The target is a DUF2281 domain-containing protein from Halomonadaceae, and the sequence used here may be only one domain of it.

Target sequence: MENDGFDELLKDVPEPIRASLKQMREITNAQTDFIAFLLLELETQGVLQEQDRQEMIRRWCRLYRDLPGCDEYVPLAESIVDALDAQRLAR

Starting minibinder, 63 residues: PVSLLTKQQARPYITFLKKYKYHLSGDGKITDEQFEHLKKIFKFLAPHLSDESTDEIMQEVRN

This is the structural model for those sequences.
């Protein structure tokens, strides 16, 4: 969990600031996890088929690749897919 | 150039790092070493951004 270097980078940062930086990172991760949870629930309830979800994500990635300076959001879409797959396996 | 969407998503991080800059230096004048420290923190907060986009956004912290 803490073996990616972030805690080491922050070891000399004062505690209130260090806590705030960790919280900012945690909020981003929680948003990704919630989107993945929502997509998985829609699939489980039969509202969104897996093939349609995959096509929706592909369309979103294509949109970002075509927008100037937005291709960097493609990895965010991939993070959502990774989180969804992890949640599916844990059920 | 960095898109408006990217700048909007980075804004909370930049706002916080600008405040932390003043905590480090008292007057906002940071050394190159301090700036690189702030940039490394930013890279963990927004790891999807390229080094080029990161450098452009982080100029706002230095200013």
């Amino acid at each position: 969990m803490e073996n990616d270097g972030f805690d080491e980078l922050l070891k000399d940062v004062p505690e209130p600031i260090r806590a705030s930086l960790k919280q900012m990172r945690e909020i981003t991760n929680a948003q990704t996890d919630f989107i993945a949870f929502l997509l998985l629930e829609l699939e489980t309830q039969g509202v969104l088929q897996e093939q349609d979800r995959q096509e929706m994500i592909r369309r979103w990635c294509r949109l970002y690749r075509d927008l100037p300076g937005c291709d960097e959001y493609v990895p965010l879409a991939e993070s959502i897919v990774d989180a969804l797959d992890a949640q599916r396996l844990a059920r | 150039p960095v898109s408006l969407l990217t700048k909007q998503q980075a804004r909370p991080y930049i706002t916080f790092l600008k405040k932390y800059k003043y905590h480090l230096s008292g007057d906002g004048k940071i050394t190159d070493e301090q700036f690189e420290h702030l940039k490394k923190i930013f890279k963990f907060l927004a790891p999807h951004l390229s080094d080029e986009s990161t450098d452009e956004i982080m100029q706002e912290v230095r200013n």

The site is mostly helical. It includes the target's nonpolar Phe6, Leu9, Leu10, Ile17, Leu21 and Met24, the basic Arg25, and a stretch from Gly69 to Ser79 that carries acidic Asp71 and Glu72. All structures and binding effects below come from computer prediction, not laboratory testing. Each mutant changes the binder and is compared with the parent, the best design so far.

Binder Ser3, in a loop, rests against target Gly69, and Ser50, in another loop, hydrogen-bonds to target Glu72. Predict the direction in which S3K with S50T shifts affinity.

Result: Downward; affinity likely drops. The mutant has no reliable bound arrangement, so neither its contacts nor the responsible substitution can be identified.

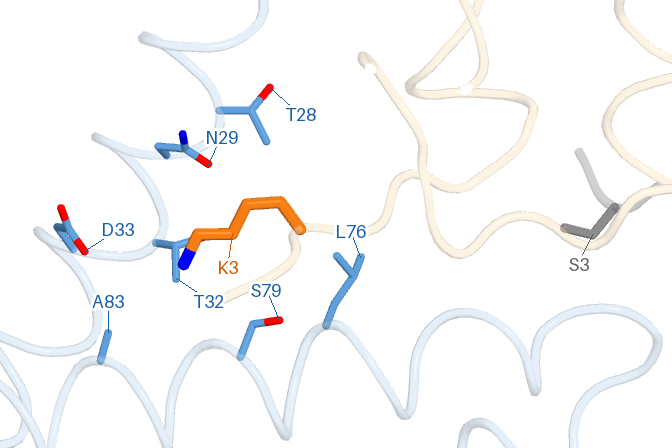
S3K overlaid on the parent's pose near target Thr28, Thr32 and Leu76, with the old side chain gray, the new one orange and target residues blue. Only one of the repeated predictions is pictured each time, with dashes for its possible hydrogen bonds; the discussion ignores those that don't recur across predictions.

Binder His48, in the loop after helix 2, lies against target Leu76. Would H48N disrupt binding?

Result: Yes, predicted binding is disrupted. No dependable pose emerges. In this parent, the smaller asparagine may give up contact that the histidine ring supplies.

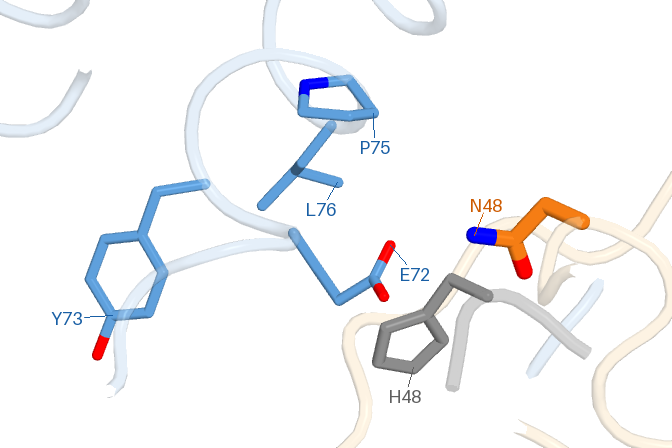
H48N with target Glu72, Tyr73, Pro75 and Leu76.

Binder Phe44, in helix 2, packs against target Asp4, Gly5, Phe6 and Leu9. Classify the effect of F44Q on binding as increased, decreased or unchanged.

Result: Decreased, as modelled. The binder's placement becomes uncertain. Flexible, polar glutamine probably cannot replace a flat ring against the target's Phe6 and Leu9.

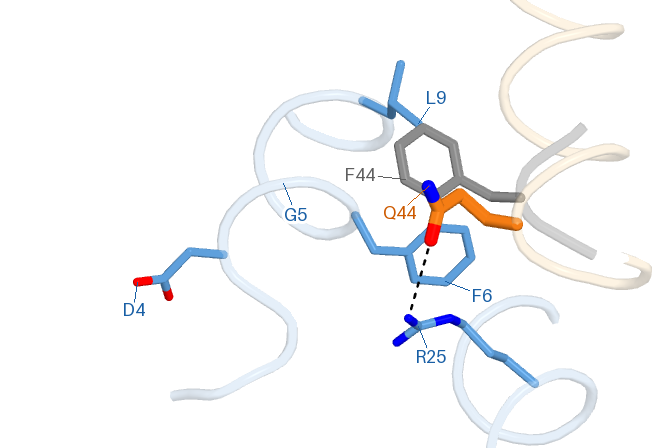
F44Q with target Gly5, Phe6, Leu9 and Arg25.

Binder Ser50 and Ser53, the latter in helix 3, both hydrogen-bond to target Glu72. What is the expected affinity change for S50K with S53T?

Result: An expected decrease, with no trustworthy pose. Lysine could in principle pair with glutamate, and threonine keeps a hydroxyl, but the added bulk may spoil a close fit.

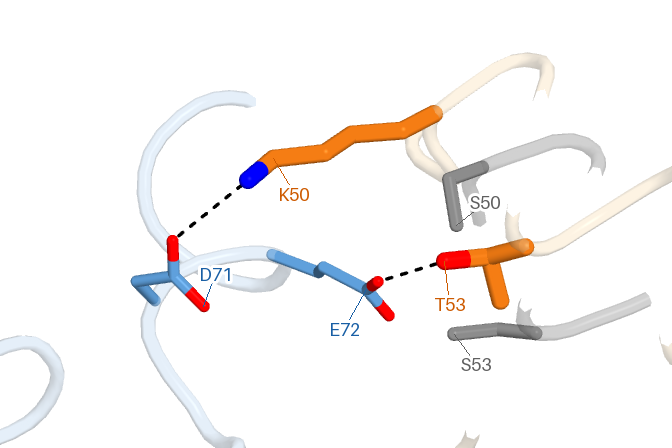
S50K and S53T with target Asp71 and Glu72.

Binder Leu45, in helix 2, sits against target Met24 and Arg25. Evaluate the effect of L45K on affinity.

Result: Predicted affinity decreases, and the complex cannot be modelled with confidence. Lysine probably puts a positive charge in a greasy spot, and next to the target's Arg25.

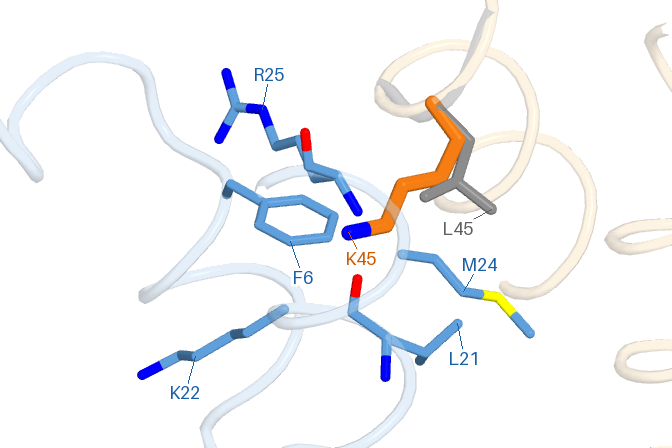
L45K overlaid on the parent's pose near target Leu21, Met24 and Arg25.

Binder Phe44 still covers target Asp4, Gly5, Phe6 and Leu9. How does F44W change affinity?

Result: Probably lowers it. No convincing pose is found. Tryptophan is aromatic too, but its fused rings may be too large for the space.

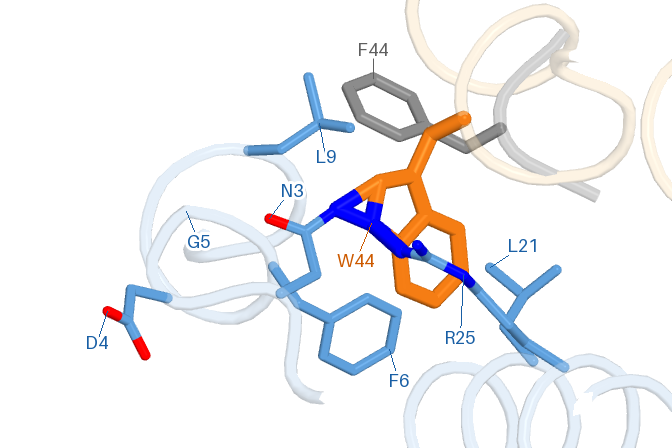
F44W with target Phe6, Leu9, Leu21 and Arg25.

Binder Phe16, in helix 1, touches target Ile17, Ser20, Leu21 and Met24, while Phe44 lies on target residues 4 to 6 and Leu9. Predict the direction in which F16E with F44Y shifts affinity.

Result: Upward; affinity likely rises, and this mutant becomes the parent. Glu16 keeps contact with target Ser20, Leu21 and Met24. Tyr44 holds target Gly5, Phe6 and Leu9, and trades Asp4 for Arg25. Binder Lys19 takes over from His23 at target Ile17, binder Tyr20 reaches target Pro14, and binder His37 hydrogen-bonds to the backbone of target Leu9. Tyrosine plausibly preserves the ring's fit while offering arginine a polar edge, but the gain belongs to the pair.

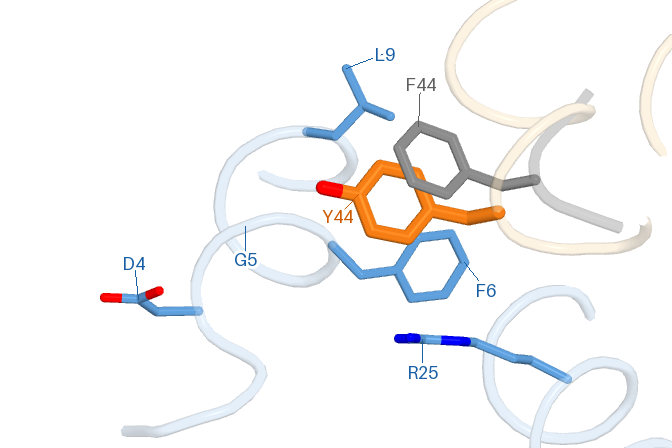
F44Y with target Gly5, Phe6, Leu9 and Arg25.

Binder Lys40, in helix 2, leans on target Leu9. Would K40E disrupt binding?

Result: No, predicted binding looks undisturbed, and the parent stays. Glu40 still touches target Leu9, presumably because that contact uses the side chain's carbon stem rather than its charged tip.

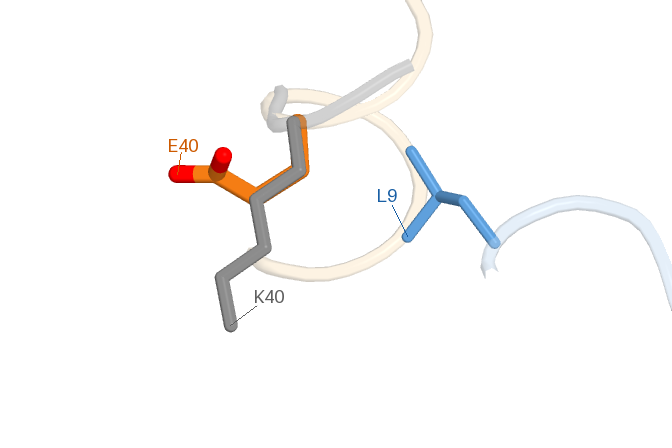
K40E with target Leu9.

In this parent, binder Lys40 touches target Leu9, and binder His48 meets target Pro75 and Leu76. Classify the effect of K40E with H48N as increased, decreased or unchanged.

Result: Unchanged in the prediction, so neither is kept. Glu40 retains target Leu9, Asn48 touches only target Pro75, and binder Tyr44 leaves target Gly5. The histidine seems more dispensable here than in the starting design.

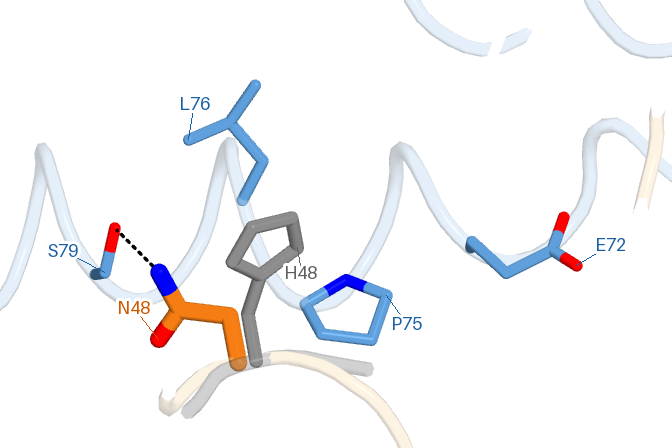
H48N with target Glu72, Pro75, Leu76 and Ser79.

Binder Leu5, in helix 1, packs against target Tyr73, and binder His48 against target Pro75 and Leu76. What is the expected affinity change for L5E with H48N?

Result: An expected increase, and both substitutions pass into the new parent. Glu5 has no stable target contact, while Asn48 meets target Glu72, Pro75 and Leu76. Binder Ile41 gains target Phe6, binder Leu45 gains target Met24, and binder Ser50 hydrogen-bonds to target Asp71, though binder Tyr44 loses target Gly5. Releasing the target's Tyr73 may let the binder settle differently, but L5E is never tested alone.

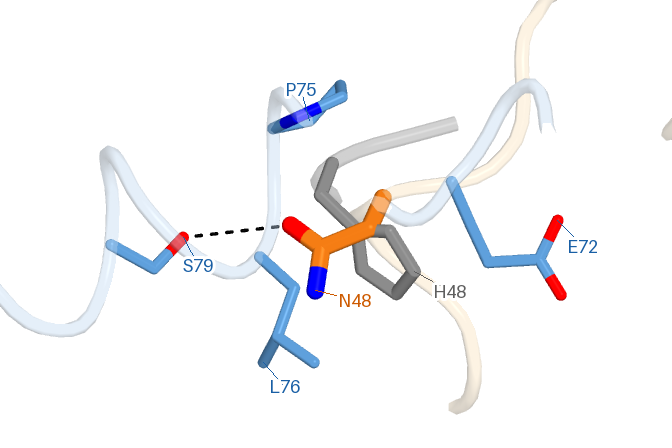
H48N with target Glu72, Pro75, Leu76 and Ser79.

Binder Thr6, in helix 1, now hydrogen-bonds to target Glu72, and binder Tyr44 contacts target Phe6, Leu9 and Arg25. Evaluate the effect of T6I with Y44S on affinity.

Result: Predicted affinity decreases sharply. Ile6 touches target Glu72 but has no hydroxyl to offer it. Ser44 keeps target Phe6 and hydrogen-bonds to Arg25, yet loses Leu9, and binder Ile41 comes away from target Phe6, Leu9 and Leu21. New contacts, including some from binder Pro12 and Leu45, apparently cannot repay the lost packing.

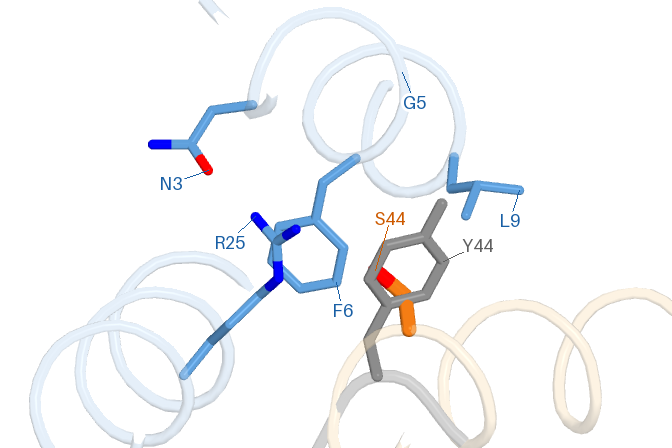
Y44S with target Phe6, Leu9 and Arg25.

Binder Ser3 touches target Gly69, and binder Leu45 nestles against target Leu21, Met24 and Arg25. How does S3L with L45F change affinity?

Result: Probably lowers it greatly. Leu3 finds no lasting partner, Phe45 trades target Met24 for Phe6 and Leu10, and the binder shifts. Binder Tyr44 gains a hydrogen bond to target Arg25, but those from binder Tyr13 to target Thr28 and binder His37 to target Leu9 disappear. The larger ring may pry the binder out of position.

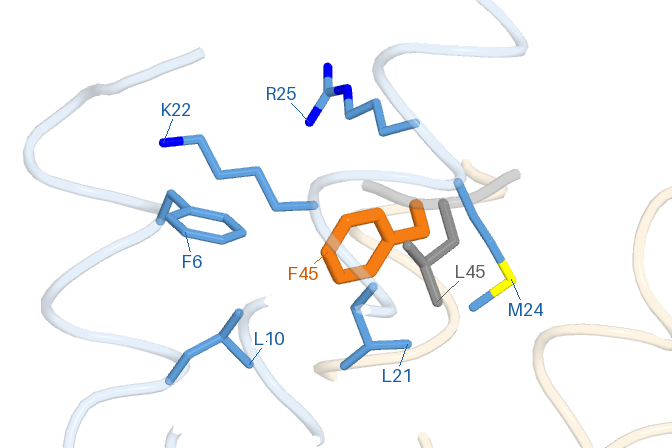
L45F with target Phe6, Leu10, Leu21, Met24 and Arg25.

Binder Leu45 contacts target Leu21, Met24 and Arg25, and binder Ser50 hydrogen-bonds to target Asp71. Predict the direction in which L45E with S50R shifts affinity.

Result: Downward; affinity likely drops steeply. Arg50 forms a salt bridge with target Asp71, but the pose moves, Glu45 touches only target Phe6, and binder Ile41 loses target Phe6 and Leu21. A charge in the nonpolar patch probably costs more than the salt bridge returns.

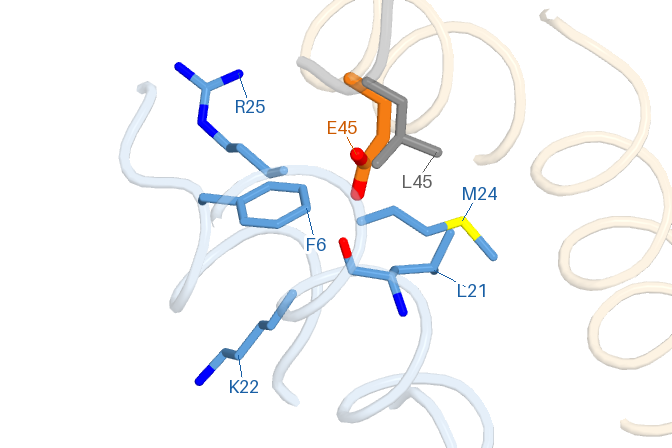
L45E with target Phe6, Leu21, Met24 and Arg25.

Binder Tyr20, in helix 1, covers target Val13, Pro14 and Ile17, while binder Leu49, in a loop, touches target Glu72. Would Y20D with L49I disrupt binding?

Result: Yes, predicted binding is severely disrupted, with no credible pose. Short, charged aspartate seems a poor cover for that nonpolar surface, although isoleucine's branching may also contribute.

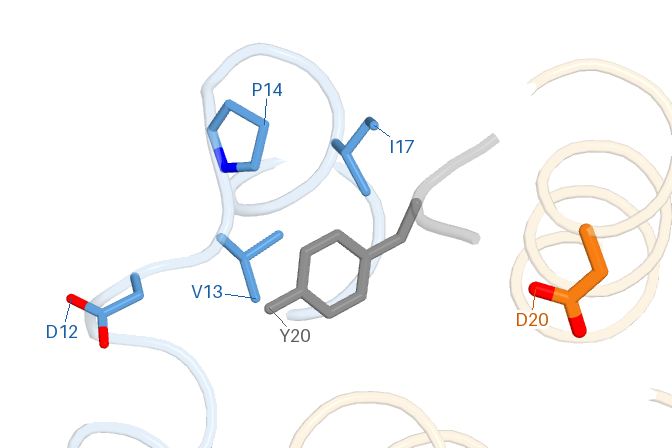
Y20D overlaid on the parent's pose near target Asp12, Val13, Pro14 and Ile17.

Binder Leu45 rests on target Leu21, Met24 and Arg25, and binder Leu49 on target Glu72. Classify the effect of L45M with L49H as increased, decreased or unchanged.

Result: Decreased, and by a wide predicted margin. Met45 exchanges target Arg25 for Phe6, and His49 only grazes target Glu72. Binder Asn48 loses target Glu72, and binder Ser50 its bond to target Asp71. Leucine's shape at either position may help seat this loop.

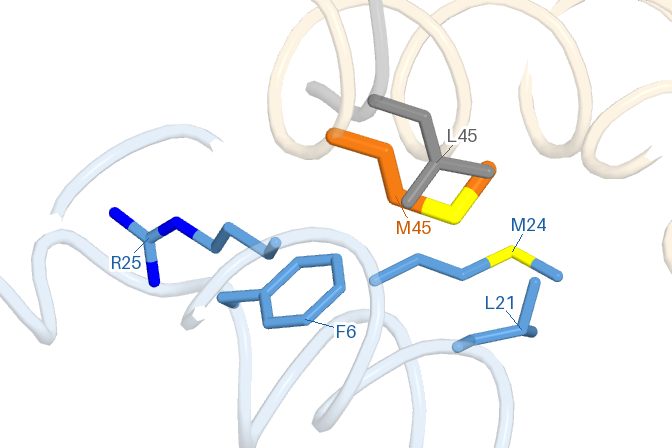
L45M with target Phe6, Leu21, Met24 and Arg25.

Binder Thr6 hydrogen-bonds to target Glu72, and binder Ser53 to target Asp71. What is the expected affinity change for T6I with S53M?

Result: A large expected decrease. Ile6 just brushes target Tyr73, and Met53 has no consistent contact. Binder Asn48, Leu49 and Ser50 also let go of the target's acidic pair, suggesting that the hydroxyls help anchor this whole region.

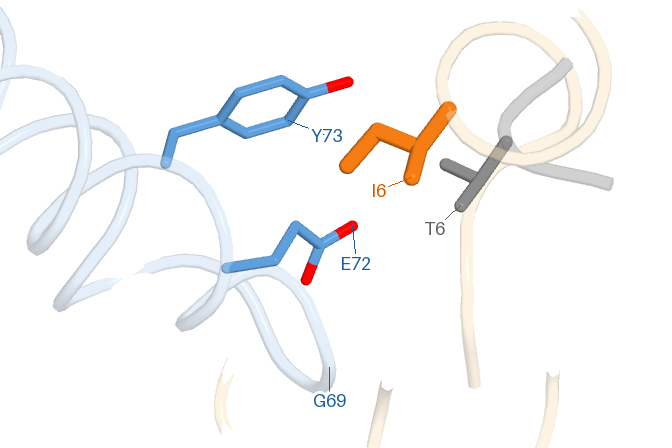
T6I with target Gly69, Glu72 and Tyr73.

Binder Lys40 still lies against target Leu9, in a parent that now carries Glu5 and Asn48. Evaluate the effect of K40E on affinity.

Result: Predicted affinity decreases markedly. Glu40 keeps target Leu9, but binder Asn48 loses target Glu72 and binder Ser53 loses its bond to target Asp71. The local contact does not explain this. A substitution tolerated in one parent can be costly in another.

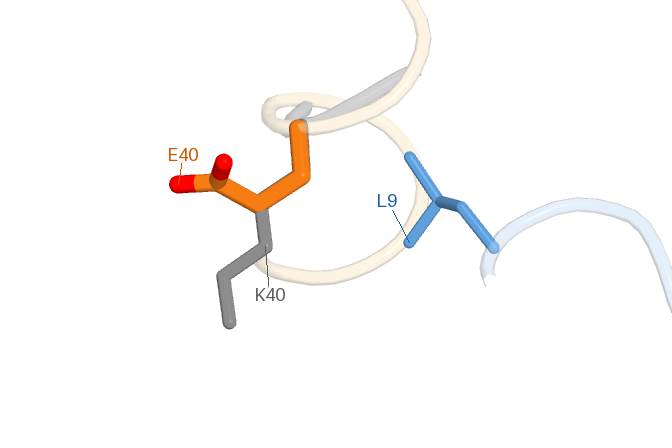
K40E with target Leu9.

Binder Thr15, in helix 1, makes no persistent contact with the target. How does T15E change affinity?

Result: Probably raises it, and the mutant becomes the parent. Glu15 has no steady partner on the target either, so contacts do not account for the gain. Glutamate suits helices better than threonine and may stabilize the binder itself.

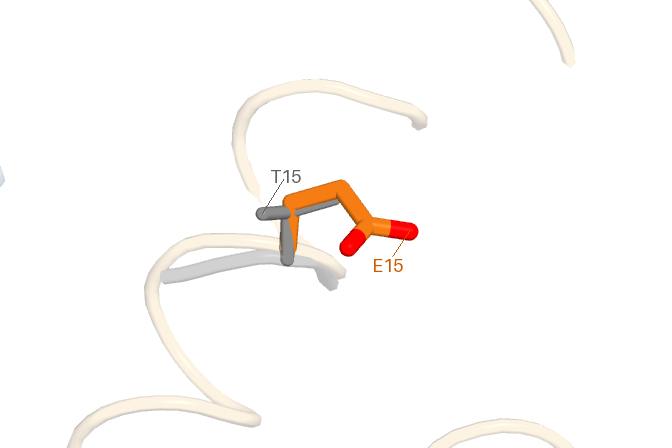
T15E, with no target residue close enough to be drawn.

Binder His37, in helix 2, packs against target Leu9 and hydrogen-bonds to its backbone, while binder Ser53 bonds to target Asp71. Predict the direction in which H37V with S53H shifts affinity.

Result: Downward; affinity likely drops substantially. Val37 scarcely reaches target Leu9, and His53 only skims target Asp71 and Glu72. Binder Ile41, Asn48 and Ser50 lose contacts too. Valine's side chain cannot hydrogen-bond, and histidine may be too bulky where serine fits.

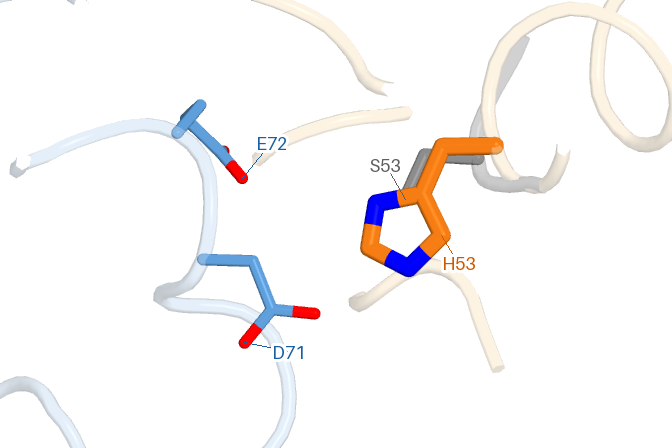
S53H with target Asp71 and Glu72.

The best design overall carries L5E, T15E, F16E, F44Y and H48N. It is predicted to bind far better than the start, with a confidently modelled interface.

Final sequence: PVSLETKQQARPYIEELKKYKYHLSGDGKITDEQFEHLKKIFKYLAPNLSDESTDEIMQEVRN

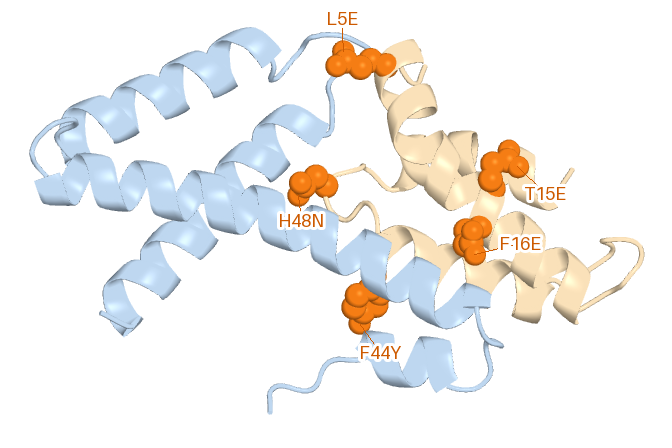
The final complex, with the target pale blue, the binder pale orange and side chains that differ from the start as orange spheres.

For this target, the predictions favor a closely fitted nonpolar center. Binder Ile41 and Leu45 together cover target Phe6, Leu9, Leu10, Leu21 and Met24, and position 44 does best with a single aromatic ring, here tyrosine reaching target Arg25. Along helix 1, binder Tyr20 covers target Val13, Pro14 and Ile17, while Tyr13 and Glu16 combine packing with hydrogen bonds to target Thr28 and Ser20.

The predictions also favor polar anchors around that center: binder His37 at the backbone of target Leu9, and small hydroxyl side chains at binder positions 6, 50 and 53 facing target Asp71 and Glu72, supported by Asn48 and Leu49. Glutamate is accommodated at binder positions 5 and 15, neither of which then contacts the target steadily.

They disfavor charge or extra bulk at binder position 45, glutamine, serine or tryptophan at 44, larger replacements for the anchoring serines, and glutamate at 40 once Glu5 and Asn48 are present. Much of this evidence comes from paired substitutions, so the preferences at positions 6, 20, 37, 49, 50 and 53 are less certain than those at 44 and 45.